The target is the divalent cation tolerance protein.

Target sequence: MADPTAQNDPPDPTGRQSGFLTVMTTTDSETKARKLARGAIEGRLAACAQISAPVTSVFRWDDAVEASQEWQVLFKTAEARYEELAAYLLDAHDYDTPEIIATPITRGGAGYLSWVAEETS

Starting binder sequence: SLELFYRLVEGFSPRKAREFYQRHKWAIDRYYELEEEIEEVEGELREAEARAAAGSEEGKKEAKRLRRELANKRLKRRRYKRLLEKALARAQ

Every structure and every effect on binding described here was predicted by computer rather than measured.

## Trial 1: K76L and K86Q

With K76L and K86Q, predicted binding deteriorated versus the parent sequence (the best design so far, here the starting binder). In helix 3, binder K76 had rested against target D91, forming a salt bridge and a hydrogen bond to its backbone, while binder K86 only grazed target E83. The variant could not be placed reliably on the target. Losing the D91 bonds seems the likelier cause, although the two replacements were not separated. Neither was kept.

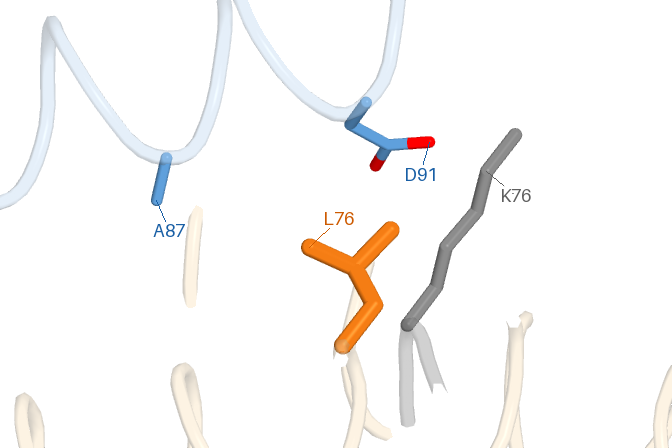
K76L near target A87 and D91, with the old side chain in gray, the new one in orange and target residues in blue. These views use one predicted model apiece and draw its polar contacts as dashes; the text counts only contacts that most of the models share.

## Trial 2: R30T

The binder bearing R30T underperformed the parent sequence in the prediction. Binder R30 had reached from helix 2 to pack against target D91 and form a second salt bridge with it. With threonine there, no dependable binding arrangement emerged. A short, neutral side chain presumably could not stand in for that charge pair, and R30 stayed.

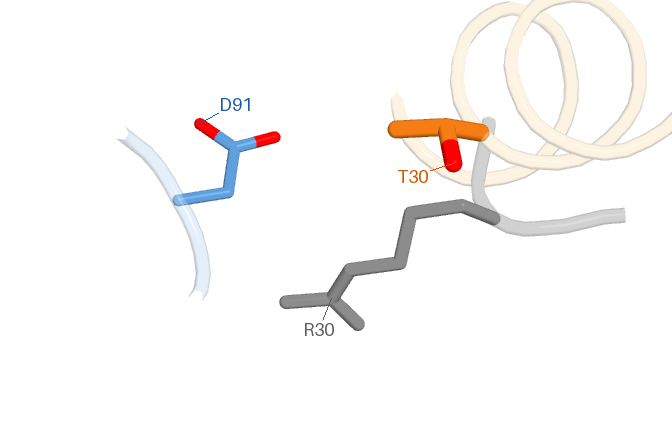
R30T shown with target D91.

## Trial 3: A27S

Applied to this binder, A27S was predicted to be beneficial for binding the target. Binder A27, in helix 2, had made no consistent contact, whereas serine hydrogen-bonded to target E84. Adding a hydroxyl probably gave that carboxylate a partner at little cost in space. Elsewhere, binder W26 picked up target G43 and binder R79 lost touch with target A87. A27S was carried forward.

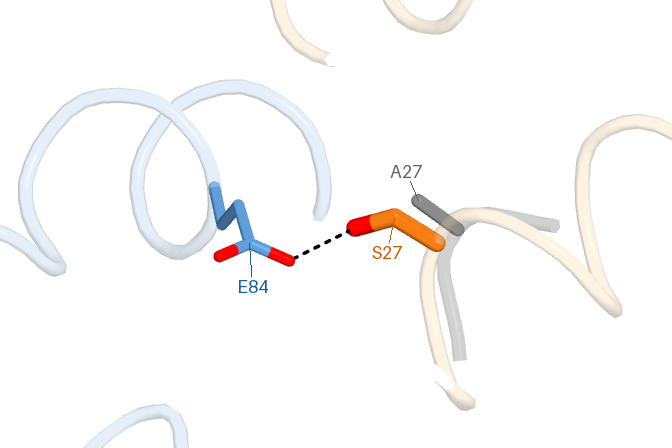
A27S shown with target E84.

## Trial 4: L83A

With L83A, predicted binding improved over the parent sequence. Leucine at this helix 3 position had been touching target E84, and the smaller alanine sat against both E83 and E84. Binder S27, Y80 and K86 gained packing against target E84, Y88 and E83, respectively, although binder W26 came away from Y88. Removing bulk may have let the surrounding residues settle closer to the target helix. L83A joined A27S in the parent sequence.

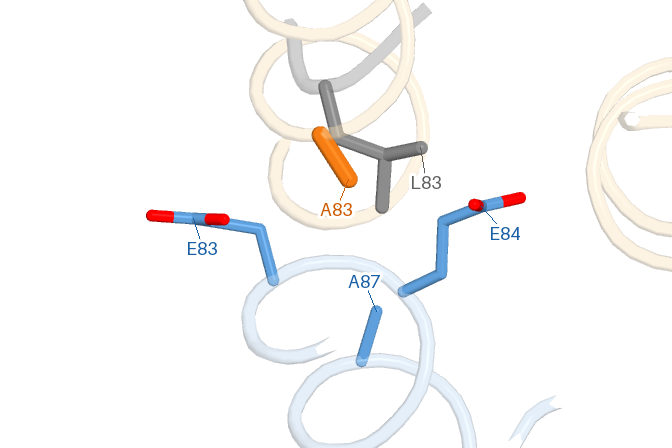
L83A beside target E83, E84 and A87.

## Trial 5: R30K

The binder bearing R30K fell far short of the parent sequence in predicted binding. The arginine's salt bridge to target D91 disappeared, and lysine found no lasting contact. Binder K76 also lost its hydrogen bond to the D91 backbone, and binder W26 lost target G39. Since the charge was unchanged, the position probably depends on arginine's longer reach and broad guanidinium group, which threonine also lacked. R30 was retained.

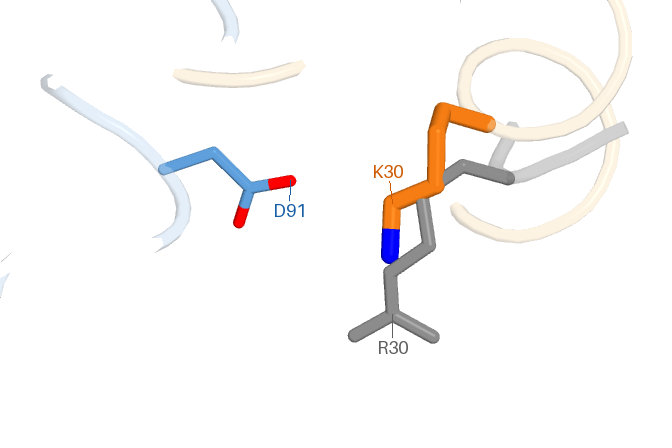
R30K shown with target D91.

## Trial 6: L75Q

L75Q was predicted to be neutral for binding the target. Neither leucine nor glutamine at this helix 3 position made regular contact with the target, which probably explains why a polar replacement was tolerated. Binder Y80 lost its packing against target Y88 without an evident penalty. The parent sequence stayed as it was.

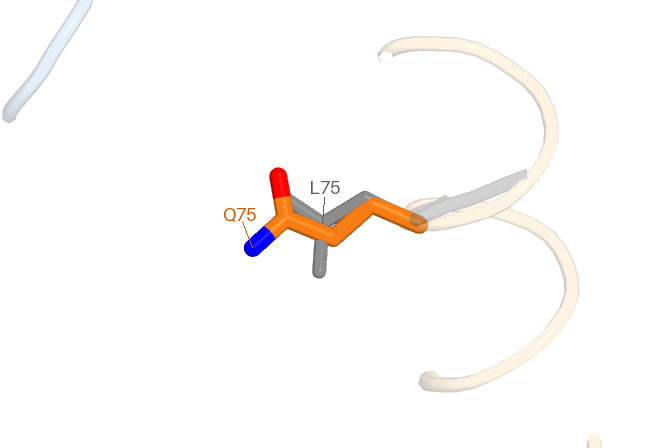
L75Q, with no target residue near enough to be drawn.

## Trial 7: R90M

With R90M, computed binding held steady versus the parent sequence. Binder R90, near the end of helix 3, had lain against target A80, and methionine did the same. That contact apparently needed a side chain of some length more than it needed a positive charge. The replacement was not adopted.

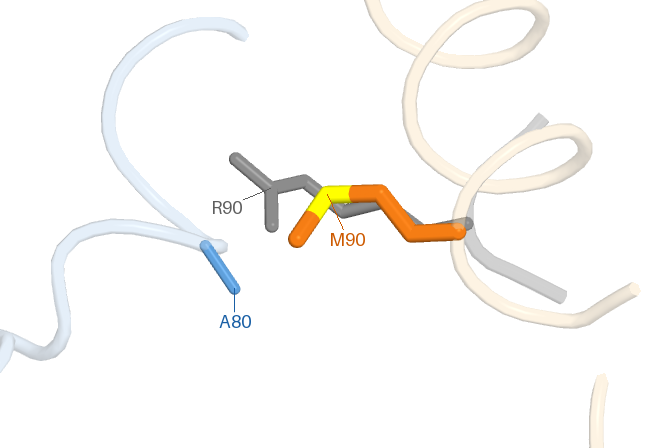
R90M beside target A80.

## Trial 8: K76F

The binder bearing K76F was predicted to underperform the parent sequence by a wide margin. Phenylalanine cannot supply the salt bridge or the side-chain hydrogen bond that lysine had made with target D91, and the variant had no trustworthy placement. Together with trial 1, this suggested that a hydrophobic side chain is a poor partner for this acidic spot. K76 stayed.

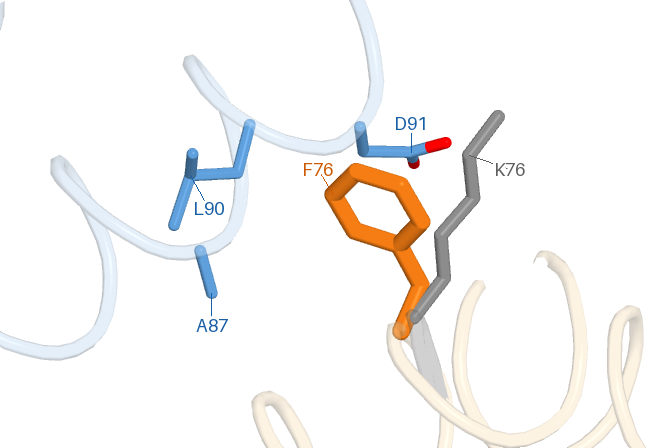
K76F, overlaid on the earlier design's pose, with target A87, L90 and D91.

## Trial 9: H24D

Applied to this binder, H24D was predicted to be strongly detrimental to binding. Binder H24, in helix 2, had both hydrogen-bonded to target E84 and packed against it. The variant's position on the target was uncertain. Aspartate would remove a hydrogen-bond donor and put one carboxylate beside another, so repulsion is a plausible contributor. The replacement was dropped.

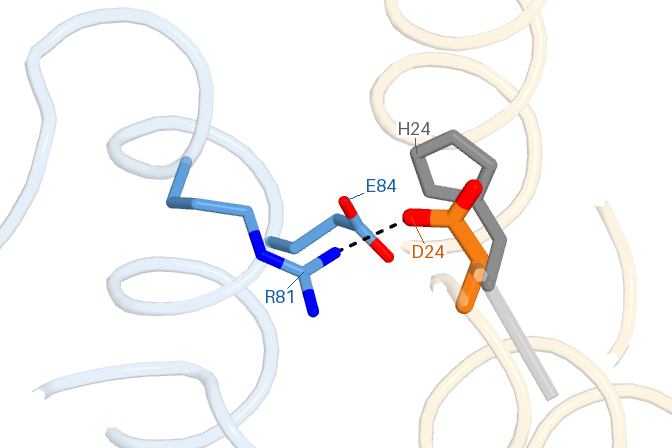
H24D near target R81 and E84.

## Trial 10: Y80R

With Y80R, predicted binding deteriorated sharply versus the parent sequence. From helix 3, binder Y80 had packed across target A87, Y88 and D91 and hydrogen-bonded to D91. Arginine merely brushed A87, and the binder shifted. Its H24 lost hold of target E84, while its W26 traded target G39 for L45, A87 and Y88. The tyrosine ring and hydroxyl seemed to set the binder's position in a way that a flexible cation could not, even near an acid. Y80 was retained.

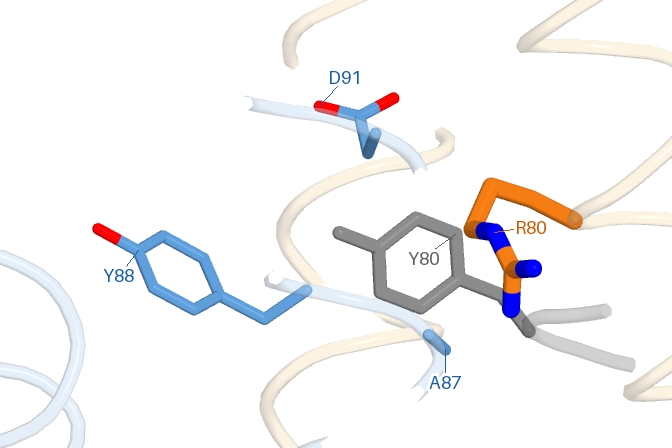
Y80R with target A87, Y88 and D91.

## Trial 11: A83D

The binder bearing A83D did much worse than the parent sequence in the prediction. Binder A83 had been tucked against target E83 and E84, and with aspartate no convincing complex formed. Pushing a larger, negatively charged group toward two glutamates was probably unfavorable in both fit and charge. Alanine stayed.

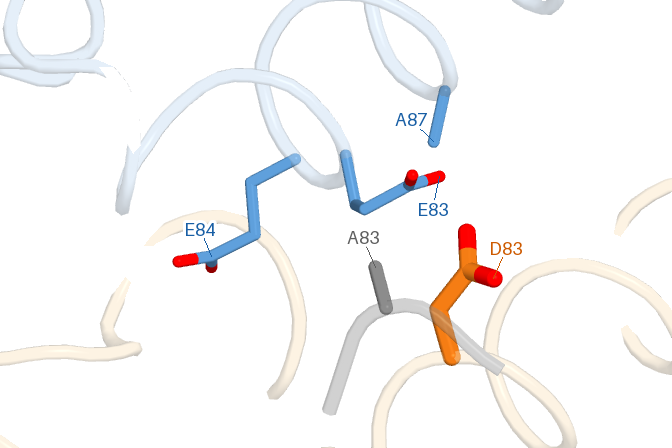
A83D beside target E83, E84 and A87.

## Trial 12: R90F

R90F was predicted to have essentially no effect on binding the target. Phenylalanine preserved the arginine's contact with target A80 and also reached target E79, but the added packing brought no clear benefit. As with methionine, this end of the interface appeared tolerant of a large hydrophobic residue. The parent sequence kept R90.

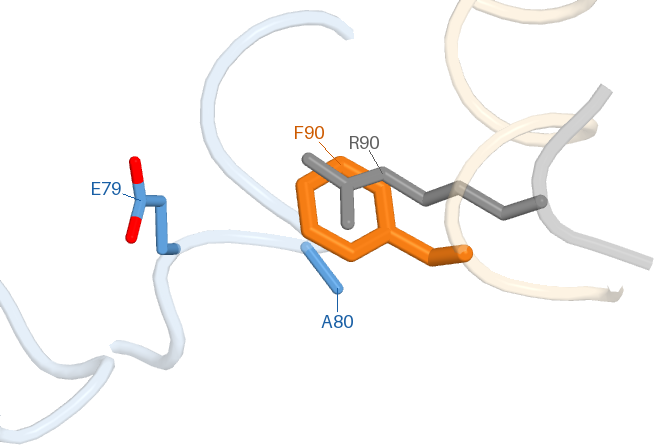
R90F with target E79 and A80.

## Trial 13: H24K and A83R

With H24K and A83R together, modelled binding fell far below that of the parent sequence. Binder H24 had hydrogen-bonded to target E84, and binder A83 had fitted against target E83 and E84. The variant could not be positioned with any certainty, despite offering positive charges to an acidic patch. Crowding at binder position 83 would agree with the leucine and aspartate results, but the lysine could also have been responsible. Both replacements were discarded.

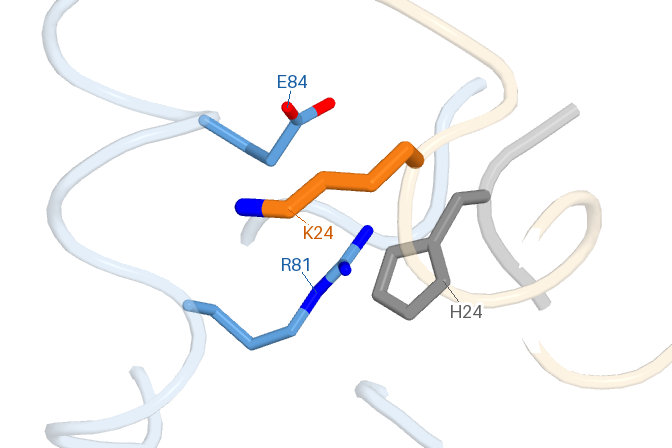
H24K near target R81 and E84.

## Trial 14: W26M and R79N

The binder bearing W26M and R79N outperformed the parent sequence in predicted binding. In helix 2, binder W26 had been lying against target G39, E42 and G43, whereas methionine contacted G43, L45 and Y88. In helix 3, binder R79 had touched target L90, whereas asparagine touched A87. Flexible methionine may suit the hydrophobic patch at L45 and Y88 better than a rigid indole, but neither replacement was tested alone, so the gain belongs to the pair. Both were carried forward alongside A27S and L83A.

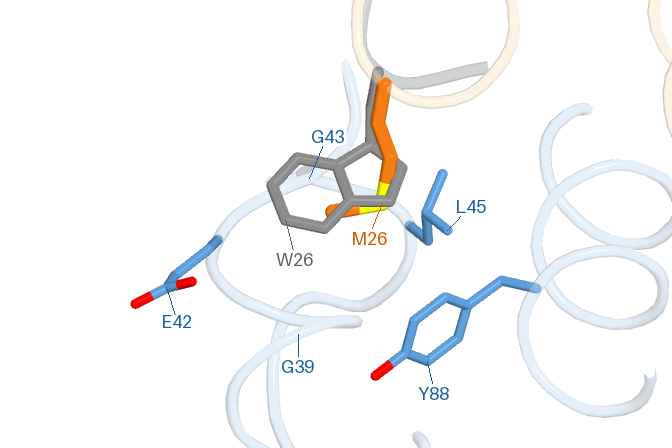
W26M among target G39, E42, G43, L45 and Y88.

## Trial 15: S27N

Applied to this binder, S27N was predicted to be detrimental to binding the target. Asparagine still packed against target E84 but lacked the serine's hydrogen bond to it. An amide can donate hydrogen bonds, so the likely problem was geometry, with the longer side chain putting its donor out of position. Alanine had lacked the same bond. S27 was kept.

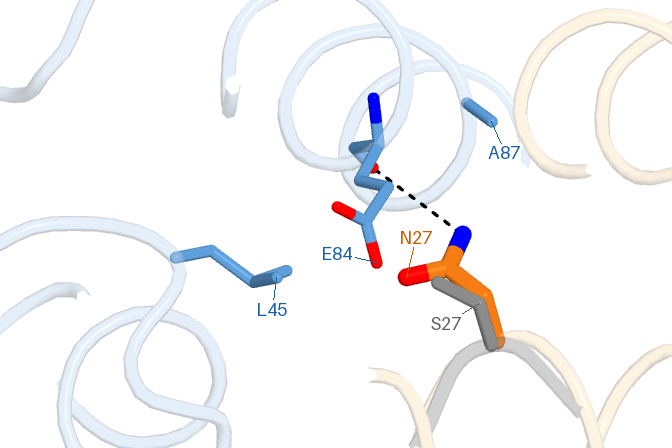
S27N with target L45, E84 and A87.

## Trial 16: H24Y and N79R

With H24Y and N79R, predicted binding declined versus the parent sequence. Tyrosine stayed against target E84 without reproducing the histidine's hydrogen bond. The restored arginine at binder position 79 kept contact with target A87 and added L90, while binder R90 lost a salt bridge that it made to target E83 in the parent sequence. Either missing polar contact could have mattered, and the trial could not divide the blame between the replacements. Neither was adopted.

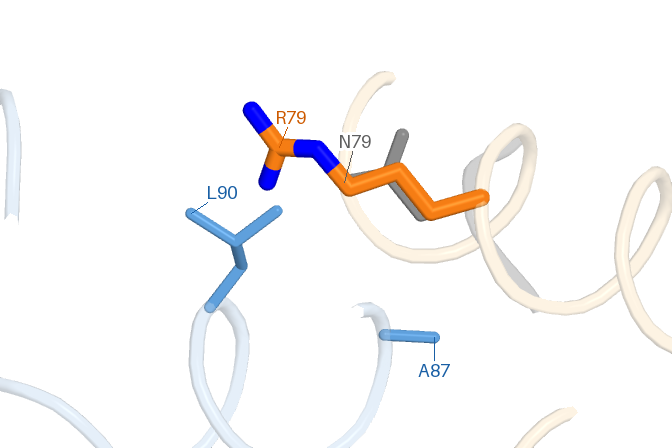
N79R beside target A87 and L90.

## Trial 17: H24F and R30K

The binder bearing H24F and R30K was predicted to perform far below the parent sequence. Phenylalanine packed against target E84 but could not hydrogen-bond to it as histidine had. Lysine made only glancing contact with target D91, where arginine had provided packing and a salt bridge. R30K alone had been very costly in trial 5, so it may explain much of the drop, leaving the share of H24F unknown. Both replacements were rejected.

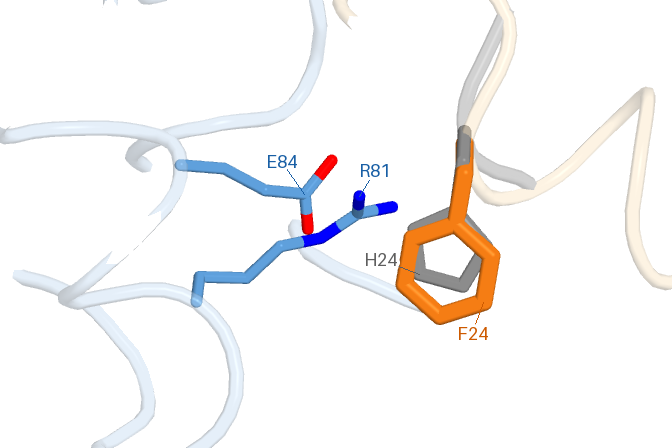
H24F near target R81 and E84.

## The resulting design

The best design overall was the one from trial 14, carrying W26M, A27S, R79N and L83A. Its predicted binding was far better than that of the starting binder, and its interface was modelled with confidence.

Final binder sequence: SLELFYRLVEGFSPRKAREFYQRHKMSIDRYYELEEEIEEVEGELREAEARAAAGSEEGKKEAKRLRRELANKRLKRRNYKRALEKALARAQ

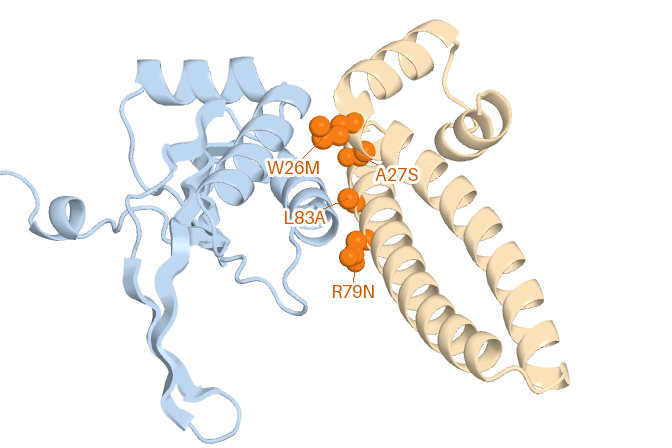
The whole final complex, with the target in pale blue, the binder in pale orange and the side chains that differ from the start as orange spheres.

The predictions favor a binder whose helices 2 and 3 give well-placed partners to two target acids, D91 and E84. Around D91, that means arginine at binder position 30, lysine at 76 and tyrosine at 80, whose ring also covers target A87 and Y88. Around E84, it means hydrogen bonds from histidine at binder position 24 and serine at 27, with a small alanine at 83 to allow a close approach. Methionine at binder position 26, against target G43, L45 and Y88, and asparagine at 79, against target A87, were favored as a pair.

Further out in the final model, binder R23 contacted target R81 and S121, and binder K86 and R90 formed salt bridges with target E83. Binder position 90 had accepted methionine or phenylalanine in an earlier parent sequence, and position 75, off the interface, had accepted glutamine.

The predictions argue against acidic residues at binder positions 24 and 83, bulk at 83, hydrophobic residues at 76, and replacements that keep the packing on target E84 but give up a hydrogen bond to it. They also argue against relying on positive charge alone: lysine at binder position 30 and arginine at 80 were both heavily penalized beside target D91. This acidic surface appears to want side chains with the length and shape to actually make the bond.